Student: The target is a DUF3304 domain-containing protein from Janthinobacterium, with the sequence: MIKRLLPKNLLNIFLCTFMVFSNTACGKEKMELTVNLSAYNHTENGVGGYVVTLSNGSRMEAGFLSPGKGGGGMTCCLSIPAIWHPGMTANIIMSSIENGKEIHVEKNVPVPKYTASDAGMFIVHFLHNGSYKVFVTKYVLGHRKYPLSGKEAELQLGVPLEIIWK

The starting nanobody, numbered sequentially along its chain, is: EVKLVESGGGLVQPGGSLRLSCAASGFDIIDFLMGWYRQTPGKQRDLVADIFFNGEANYGDSVKGRFTISRDNTKNTVYLQMNSLKPEDTAVYYCAAVDLGPGLEEYWGQGTQVTVSS

Structure prediction before any mutation:
Amino acid sequence: MIKRLLPKNLLNIFLCTFMVFSNTACGKEKMELTVNLSAYNHTENGVGGYVVTLSNGSRMEAGFLSPGKGGGGMTCCLSIPAIWHPGMTANIIMSSIENGKEIHVEKNVPVPKYTASDAGMFIVHFLHNGSYKVFVTKYVLGHRKYPLSGKEAELQLGVPLEIIWK
Amino acid sequence: EVKLVESGGGLVQPGGSLRLSCAASGFDIIDFLMGWYRQTPGKQRDLVADIFFNGEANYGDSVKGRFTISRDNTKNTVYLQMNSLKPEDTAVYYCAAVDLGPGLEEYWGQGTQVTVSS
């Protein structure tokens, strides 16, 4: 099963207590949001698997992603801070098999500013140029409000984006 | 309430042209992936064309070069211009709208019949 929830909820309870309320009532504030992990592979190579670790310690892994594919994240769930902070980063470790040997690529990428209303998915992009980008958004690639657009958003360079229906 | 209403279908001779319209209400089409699908009896619906907010479009292989999808955001309407029609284009044509959110929720019109016969 996918139950990898860390005991961060206990820490969040203590943080609520430290907010120094003048009255005796202390409601639990939302400290974290639960989002699905998803990815897009813009490269010509397979992604054998990848692991996302956020600066808050939340960690989730996902499996194979074919070249030029993505958007069908089944992986629940990653915990993100309810309030974005400057300097928030994601550590991405991508694993693949090349010539019978496992290879790993590790990158740290900034997490762009988001609001709680943006939350729905945490999305990793494995870009054509070998760089990685991540976004927190409730939209999928191709929506006009999606944070990645233009040529950088093409899963195959020069090929219009295609959404495949069941 | 999301609604899609197709119009413009009918009977046409081979080599003829038709223009289908899909009037959308309850949402702004610029926020959705809009498209046309077609279905013949006993077969699955096939993609005819779809169009993204920025005007980029995809076409089914059998209609490339003959059909053009377009939209008018001010009228909240999507069009399918069908030229050089063939008997193989005979089908029920459906307008579809896909919410590009996490569920990829899809909405369909009731369809309009296109018949190409001599």
């Amino acid at each position: 099963m996918i139950k990898r929830l860390l005991p961060k909820n206990l820490l969040n309870i203590f943080l609520c207590t430290f907010m120094v309320f003048s009255n005796t009532a202390c409601g639990k504030e939302k400290m974290e949001l639960t989002v699905n992990l998803s990815a897009y592979n813009h490269t010509e190579n397979g992604v054998g698997g990848y692991v996302v670790t956020l600066s808050n310690g939340s960690r989730m892994e996902a499996g194979f992603l074919s070249p030029g594919k993505g958007g069908g994240g089944m992986t629940c769930c990653l915990s993100i801070p309810a309030i974005w902070h400057p300097g928030m980063t994601a550590n991405i470790i991508m694993s693949s098999i090349e010539n019978g040997k496992e290879i790993h690529v590790e990158k740290n990428v900034p997490v762009p500013k988001y609001t709680a209303s943006d939350a729905g998915m945490f999305i990793v992009h494995f870009l054509h140029n070998g760089s990685y980008k991540v976004f927190v958004t409730k939209y999928v690639l191709g929506h006009r409000k999606y944070p990645l657009s233009g040529k950088e958003a093409e899963l195959q360079l020069g090929v219009p984006l295609e959404i495949i229906w069941k | 309430e999301v609604k899609l209403v197709e119009s413009g279908g009918g009977l046409v001779q081979p080599g003829g042209s038709l223009r289908l319209s899909c009037a959308a209400s309850g949402f702004d089409i610029i926020d959705f992936l809009m498209g046309w699908y077609r279905q013949t009896p006993g077969k699955q619906r096939d993609l005819v064309a779809d169009i993204f907010f920025n005007g980029e479009a995809n076409y089914g292989d059998s209609v490339k070069g003959r059909f053009t999808i377009s939209r008018d955001n001010t009228k909240n309407t999507v069009y399918l211009q069908m030229n050089s029609l063939k008997p193989e284009d005979t089908a029920v044509y459906y307008c579809a709208a896909v919410d590009l959110g996490p569920g990829l929720e899809e909405y369909w019109g009731q369809g309009t019949q296109v018949t190409v016969s001599s």

Tutor: Every structure and every effect on binding here is a computer prediction rather than a measurement.

Student: What happens with F to R at position 53 of the binder?

Tutor: F53, in CDR2, rests against the target's H143 and R144. With arginine there, the modelled interface deteriorates, and no reliable pose emerges. Replacing an aromatic ring with a positive charge beside R144 probably costs packing and adds repulsion. The starting design remains our reference, the best so far.

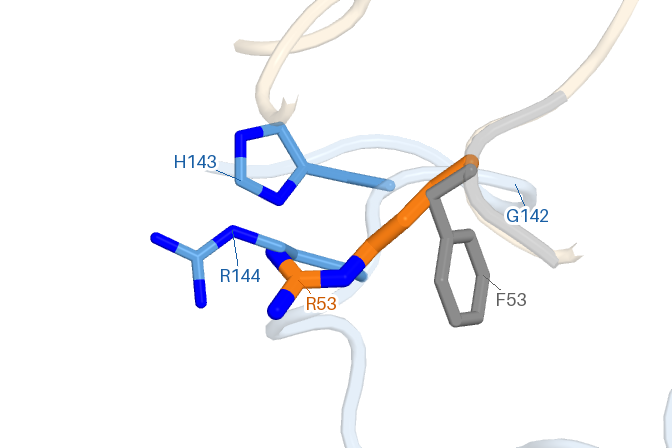
F to R at position 53, overlaid on the reference pose, with the old side chain gray, the new one orange and target G142, H143 and R144 blue. These views use one predicted model apiece and draw its polar contacts as dashes; the description keeps to bonds found in a majority of the models.

Student: How about E to Q at position 106?

Tutor: This CDR3 glutamate only grazes the target's W165. The modelled interface improves greatly, and this design becomes the reference. Q106 now packs against W165. Glutamine has much the same shape without the charge, so it likely pays less to shed water and lie against the ring.

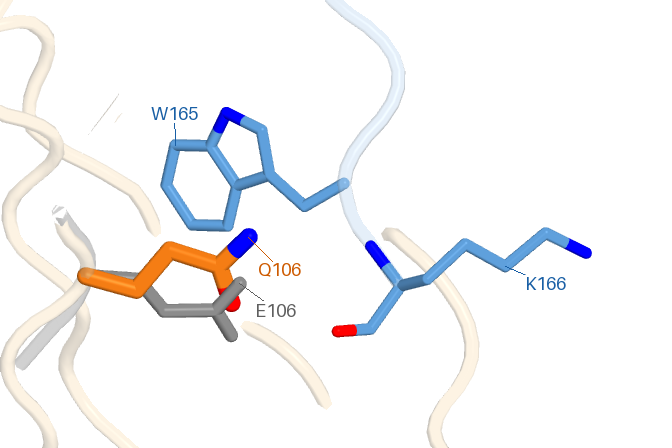
E to Q at position 106, beside target W165 and K166.

Student: What if I to N at position 30 comes with V to K at position 98?

Tutor: I30, in CDR1, touches target R144, while V98, in CDR3, meets target W165 in the starting model. The modelled interface deteriorates sharply, leaving the binder's placement uncertain, so neither mutation is kept. Both make a hydrophobic side chain polar, and lysine could be costly to bury, but this pair alone cannot assign blame.

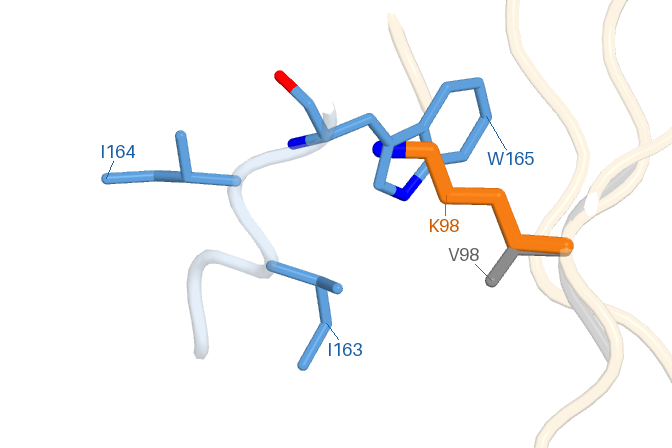
V to K at position 98, overlaid on the reference pose near target I163, I164 and W165.

Student: And G to N at position 103 with L to Y at position 104?

Tutor: Both lie in CDR3, where G103 has no consistent target contact and L104 leans on target V140. The modelled interface improves, and both mutations join the reference. N103 still has no steady partner. Y104 keeps V140, reaches target I163 and hydrogen bonds to the backbone of target G71. That makes tyrosine the likelier contributor, although an effect of asparagine on loop shape cannot be excluded.

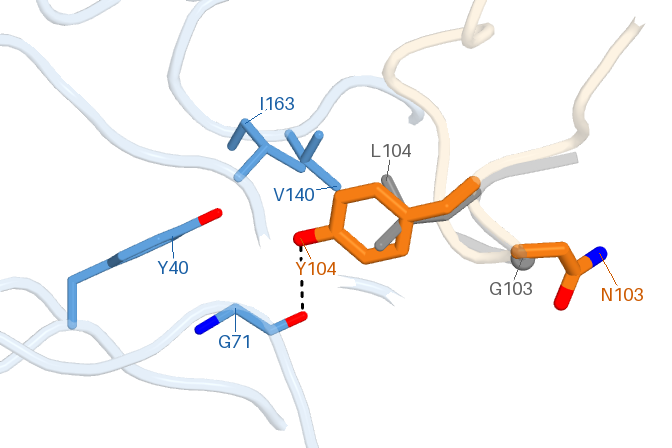
L to Y at position 104 and G to N at position 103, with target Y40, G71, V140 and I163.

Student: What does Y to S at position 104 do?

Tutor: It replaces the tyrosine spanning target G71, V140 and I163. The modelled interface deteriorates badly, with no dependable pose, so Y104 stays. Serine also has a hydroxyl, but is presumably too short to reach G71 or cover the two hydrophobic residues.

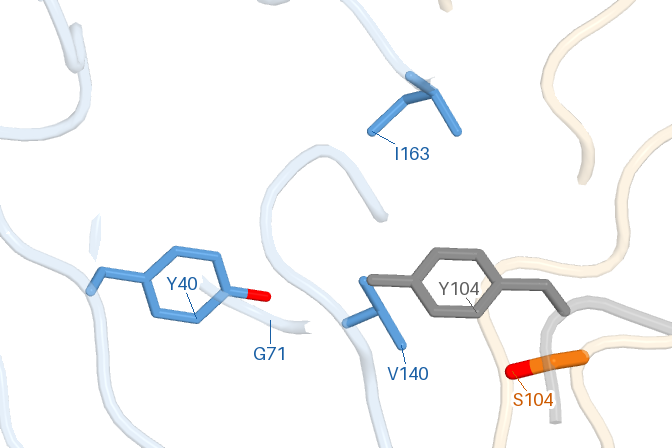
Y to S at position 104, near target Y40, G71, V140 and I163.

Student: How does F to V at position 52 fare?

Tutor: F52, in CDR2, sits against target G142, L161 and I163. Here the modelled interface deteriorates severely, and the binder cannot be placed with confidence. Valine is hydrophobic too, so the patch seems to need the reach and flat face of a ring. The reference keeps F52.

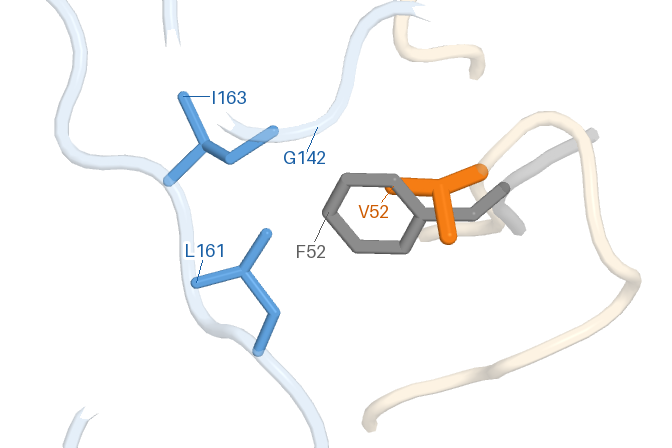
F to V at position 52, with target G142, L161 and I163.

Student: What about G to T at position 101?

Tutor: This CDR3 glycine just brushes target K138 and V140. The modelled interface improves, so T101 is carried forward. Threonine skims those same residues and target Y139, which hardly explains the gain. It may restrict a flexible loop to a useful shape, but that is conjecture.

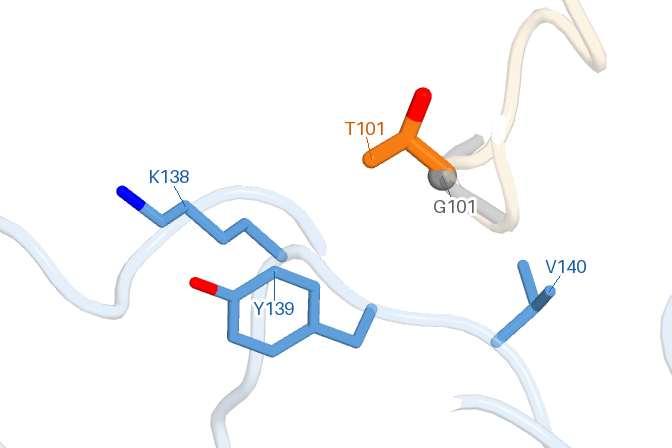
G to T at position 101, alongside target K138, Y139 and V140.

Student: Suppose D to T at position 31 is paired with F to H at position 53?

Tutor: D31, in CDR1, has a backbone hydrogen bond and packing contact with target H143, plus a salt bridge to R144. F53 covers target G142, H143 and R144 in the current reference. The modelled interface deteriorates markedly, giving no trustworthy pose, and the pair is dropped. Losing the negative charge or shrinking the ring could each loosen the hold on this target loop.

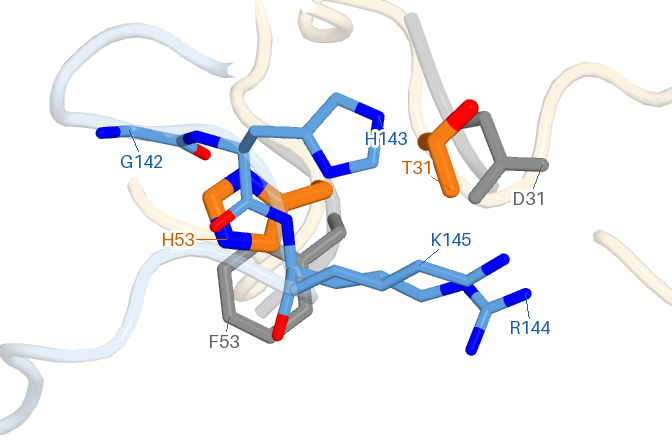
F to H at position 53 and D to T at position 31, overlaid on the reference pose by target G142, H143, R144 and K145.

Student: And I to N at position 30 by itself?

Tutor: I30 lies against target R144. The modelled interface holds about level, and the reference keeps isoleucine. N30 still contacts R144, and the binder's D28 gains a salt bridge to that arginine. This tolerance suggests that lysine at 98 was the trouble in the earlier pair, though the reference has changed since then.

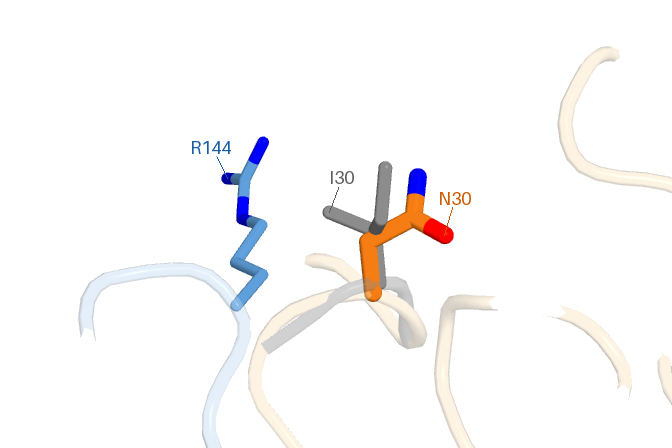
I to N at position 30, next to target R144.

Student: What comes of D to Y at position 31?

Tutor: That is the aspartate holding target H143 and pairing with R144. The modelled interface deteriorates steeply, without a credible pose, and D31 is retained. Tyrosine cannot form the salt bridge, and its bulk may also crowd the loop.

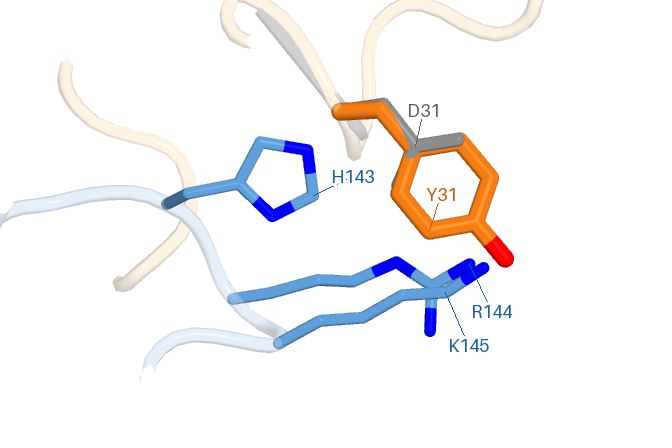
D to Y at position 31, overlaid on the reference pose near target H143, R144 and K145.

Student: How about F to Y at position 52 together with Q to E at position 106?

Tutor: F52 contacts target G142, L161 and I163, and Q106 rests on target W165. The modelled interface deteriorates, so the reference stands. Y52 still packs against G142 and L161 and hydrogen bonds to the I163 backbone, but E106 has no stable contact. The binder's L33 also loses I163, and its Y104 loses the bond to target G71. Undoing the earlier gain at 106 is a plausible cause, though tyrosine's share is unknown.

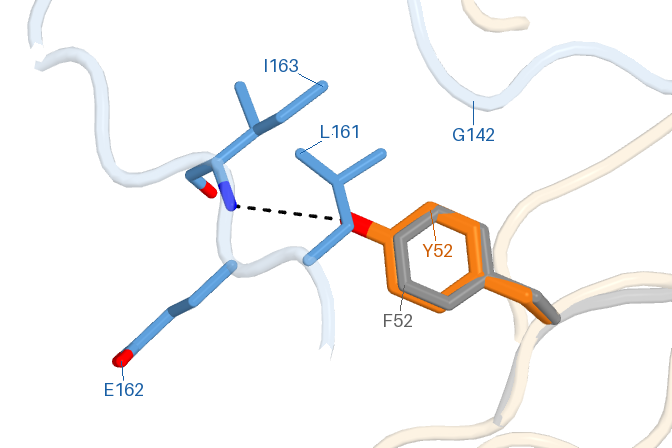
F to Y at position 52, with the reference binder overlaid on the new pose beside target G142, L161, E162 and I163.

Student: What happens with L to I at position 100?

Tutor: L100, in CDR3, makes a backbone-to-backbone hydrogen bond with target V140 and nestles against V140, G142 and H143. The modelled interface deteriorates greatly, and no convincing pose remains. Isoleucine is the same size but branches closer to the backbone, which may spoil both the fit and that hydrogen bond. L100 stays.

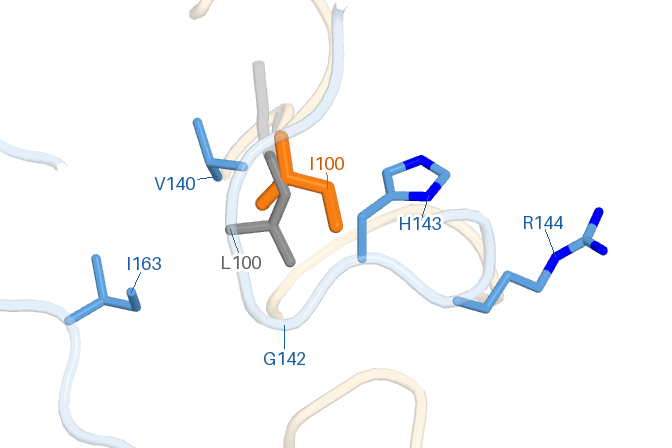
L to I at position 100, overlaid on the reference pose among target V140, G142 and H143.

Student: And F to R at position 53 plus L to H at position 100?

Tutor: Both original residues touch target G142 and H143, with F53 also reaching R144 and L100 reaching V140. The modelled interface deteriorates heavily, the pose is unresolved, and neither mutation is adopted. Arginine was already unfavorable alone in the starting design, and a polar histidine in leucine's place probably adds to the damage.

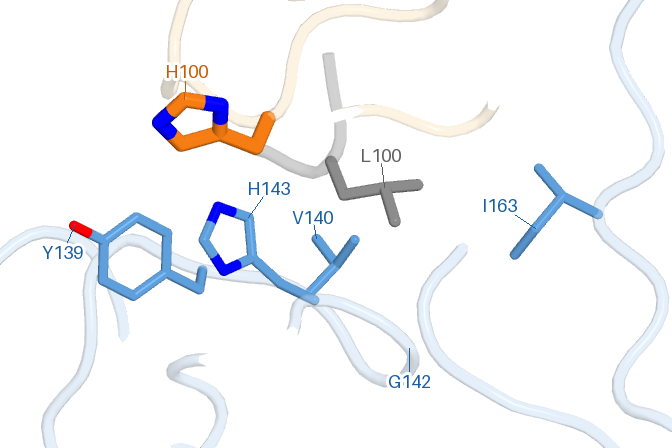
L to H at position 100, overlaid on the reference pose with target V140, G142 and H143.

Student: What does D to N at position 31 give?

Tutor: The aspartate's partners are again target H143 and R144. The modelled interface deteriorates sharply, with no reliable placement, so the reference is unchanged. Asparagine nearly matches aspartate in shape but is neutral, which points to the charge pairing with R144 as the important feature.

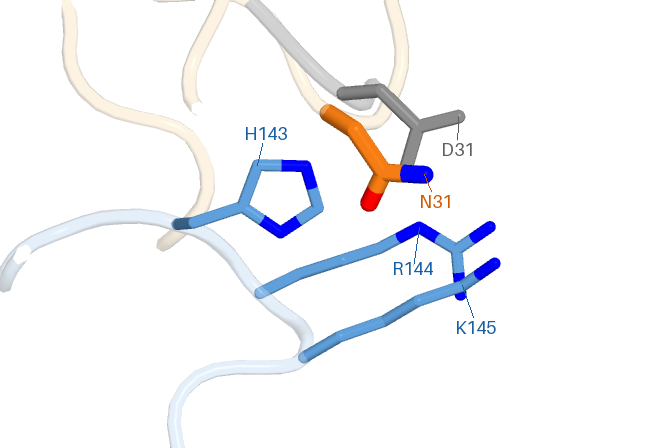
D to N at position 31, overlaid on the reference pose beside target H143, R144 and K145.

Student: What if F to Y at position 52 accompanies P to M at position 102?

Tutor: F52 covers target G142, L161 and I163, while P102, in CDR3, meets target M74 and M121. The modelled interface deteriorates, and both mutations are set aside. Y52 keeps its packing and adds a hydrogen bond to the I163 backbone. M102 keeps both methionines, adds target G120 and forms a backbone hydrogen bond with target K138. The binder's E56 also no longer sits near the like charge of target E154. These contacts do not explain the loss. Giving up proline's rigidity or burying a hydroxyl might outweigh them.

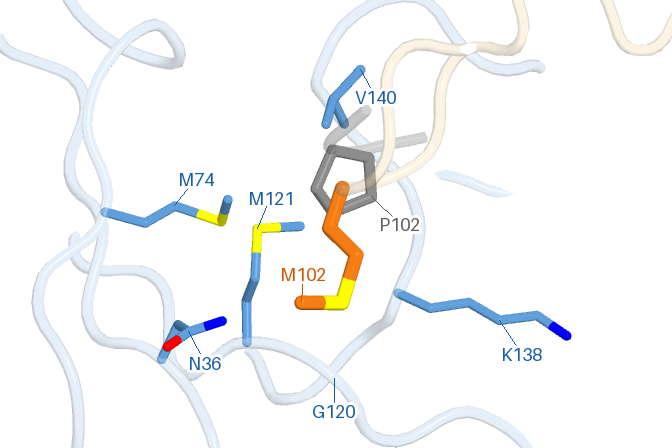
P to M at position 102, with target M74, G120, M121 and K138.

Student: How does Q to V at position 106 turn out?

Tutor: Q106 lies on target W165. The modelled interface is essentially unchanged, and glutamine stays in the reference. Valine packs against W165 too. Since two quite different neutral residues serve, the earlier gain probably reflects removal of glutamate's charge more than anything specific to the amide.

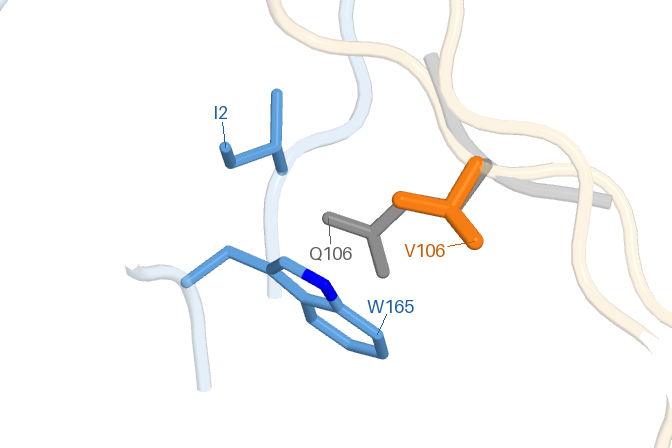
Q to V at position 106, near target I2 and W165.

Student: And D to I at position 31?

Tutor: D31 supplies the contacts to target H143 and the salt bridge to R144. The modelled interface deteriorates severely, yielding no dependable pose, so aspartate remains. A hydrophobic side chain apparently cannot stand in for the charge, consistent with the tyrosine and asparagine designs.

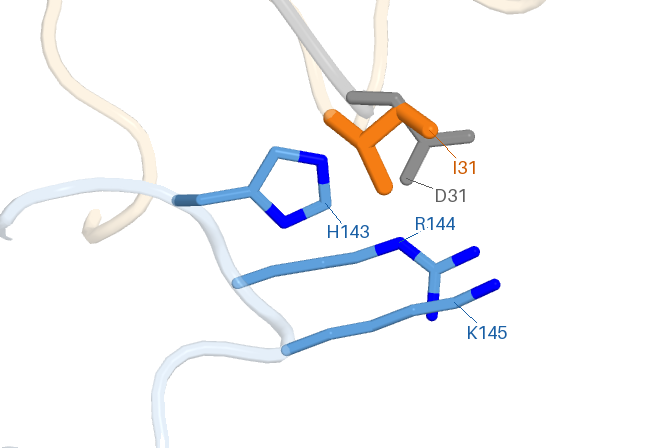
D to I at position 31, overlaid on the reference pose by target H143, R144 and K145.

Student: Which design is best overall?

Tutor: The one combining G to T at position 101, G to N at position 103, L to Y at position 104 and E to Q at position 106. Its modelled interface improves greatly on the start and is predicted with confidence. Its sequence is: EVKLVESGGGLVQPGGSLRLSCAASGFDIIDFLMGWYRQTPGKQRDLVADIFFNGEANYGDSVKGRFTISRDNTKNTVYLQMNSLKPEDTAVYYCAAVDLTPNYEQYWGQGTQVTVSS

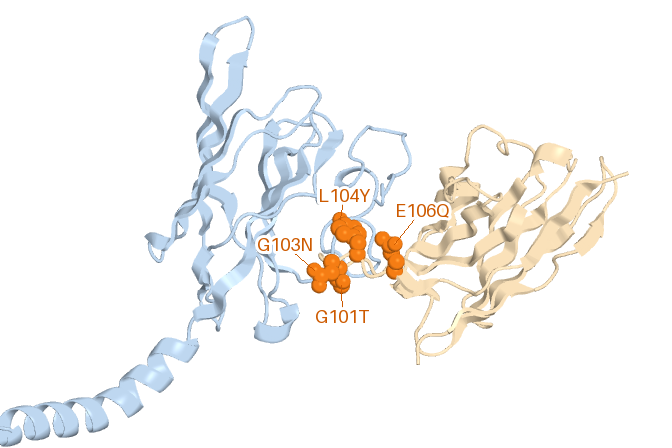
The whole final complex, with the target pale blue, the binder pale orange and side chains that differ from the start as orange spheres.

Student: So what does this target want from a binder?

Tutor: The predictions favor a close fit around two target stretches, V140 to R144 and L161 to W165. On the binder, that means a negative charge at 31 facing R144, phenylalanines at 52 and 53, and leucine at 100. They also favor tyrosine at 104, reaching target G71 and I163, and a neutral residue such as glutamine or valine at 106 against W165. Threonine is preferred to glycine at 101, possibly for loop shape, while position 30 accepts isoleucine or asparagine.

They argue against neutralizing 31, shrinking 52 or 104, and placing arginine at 53, isoleucine at 100 or glutamate at 106. Lysine at 98, tyrosine at 52 and methionine at 102 are suspect, but appear only in paired mutations. Matching shape and charge seems to matter more for predicted binding here than simply adding contacts.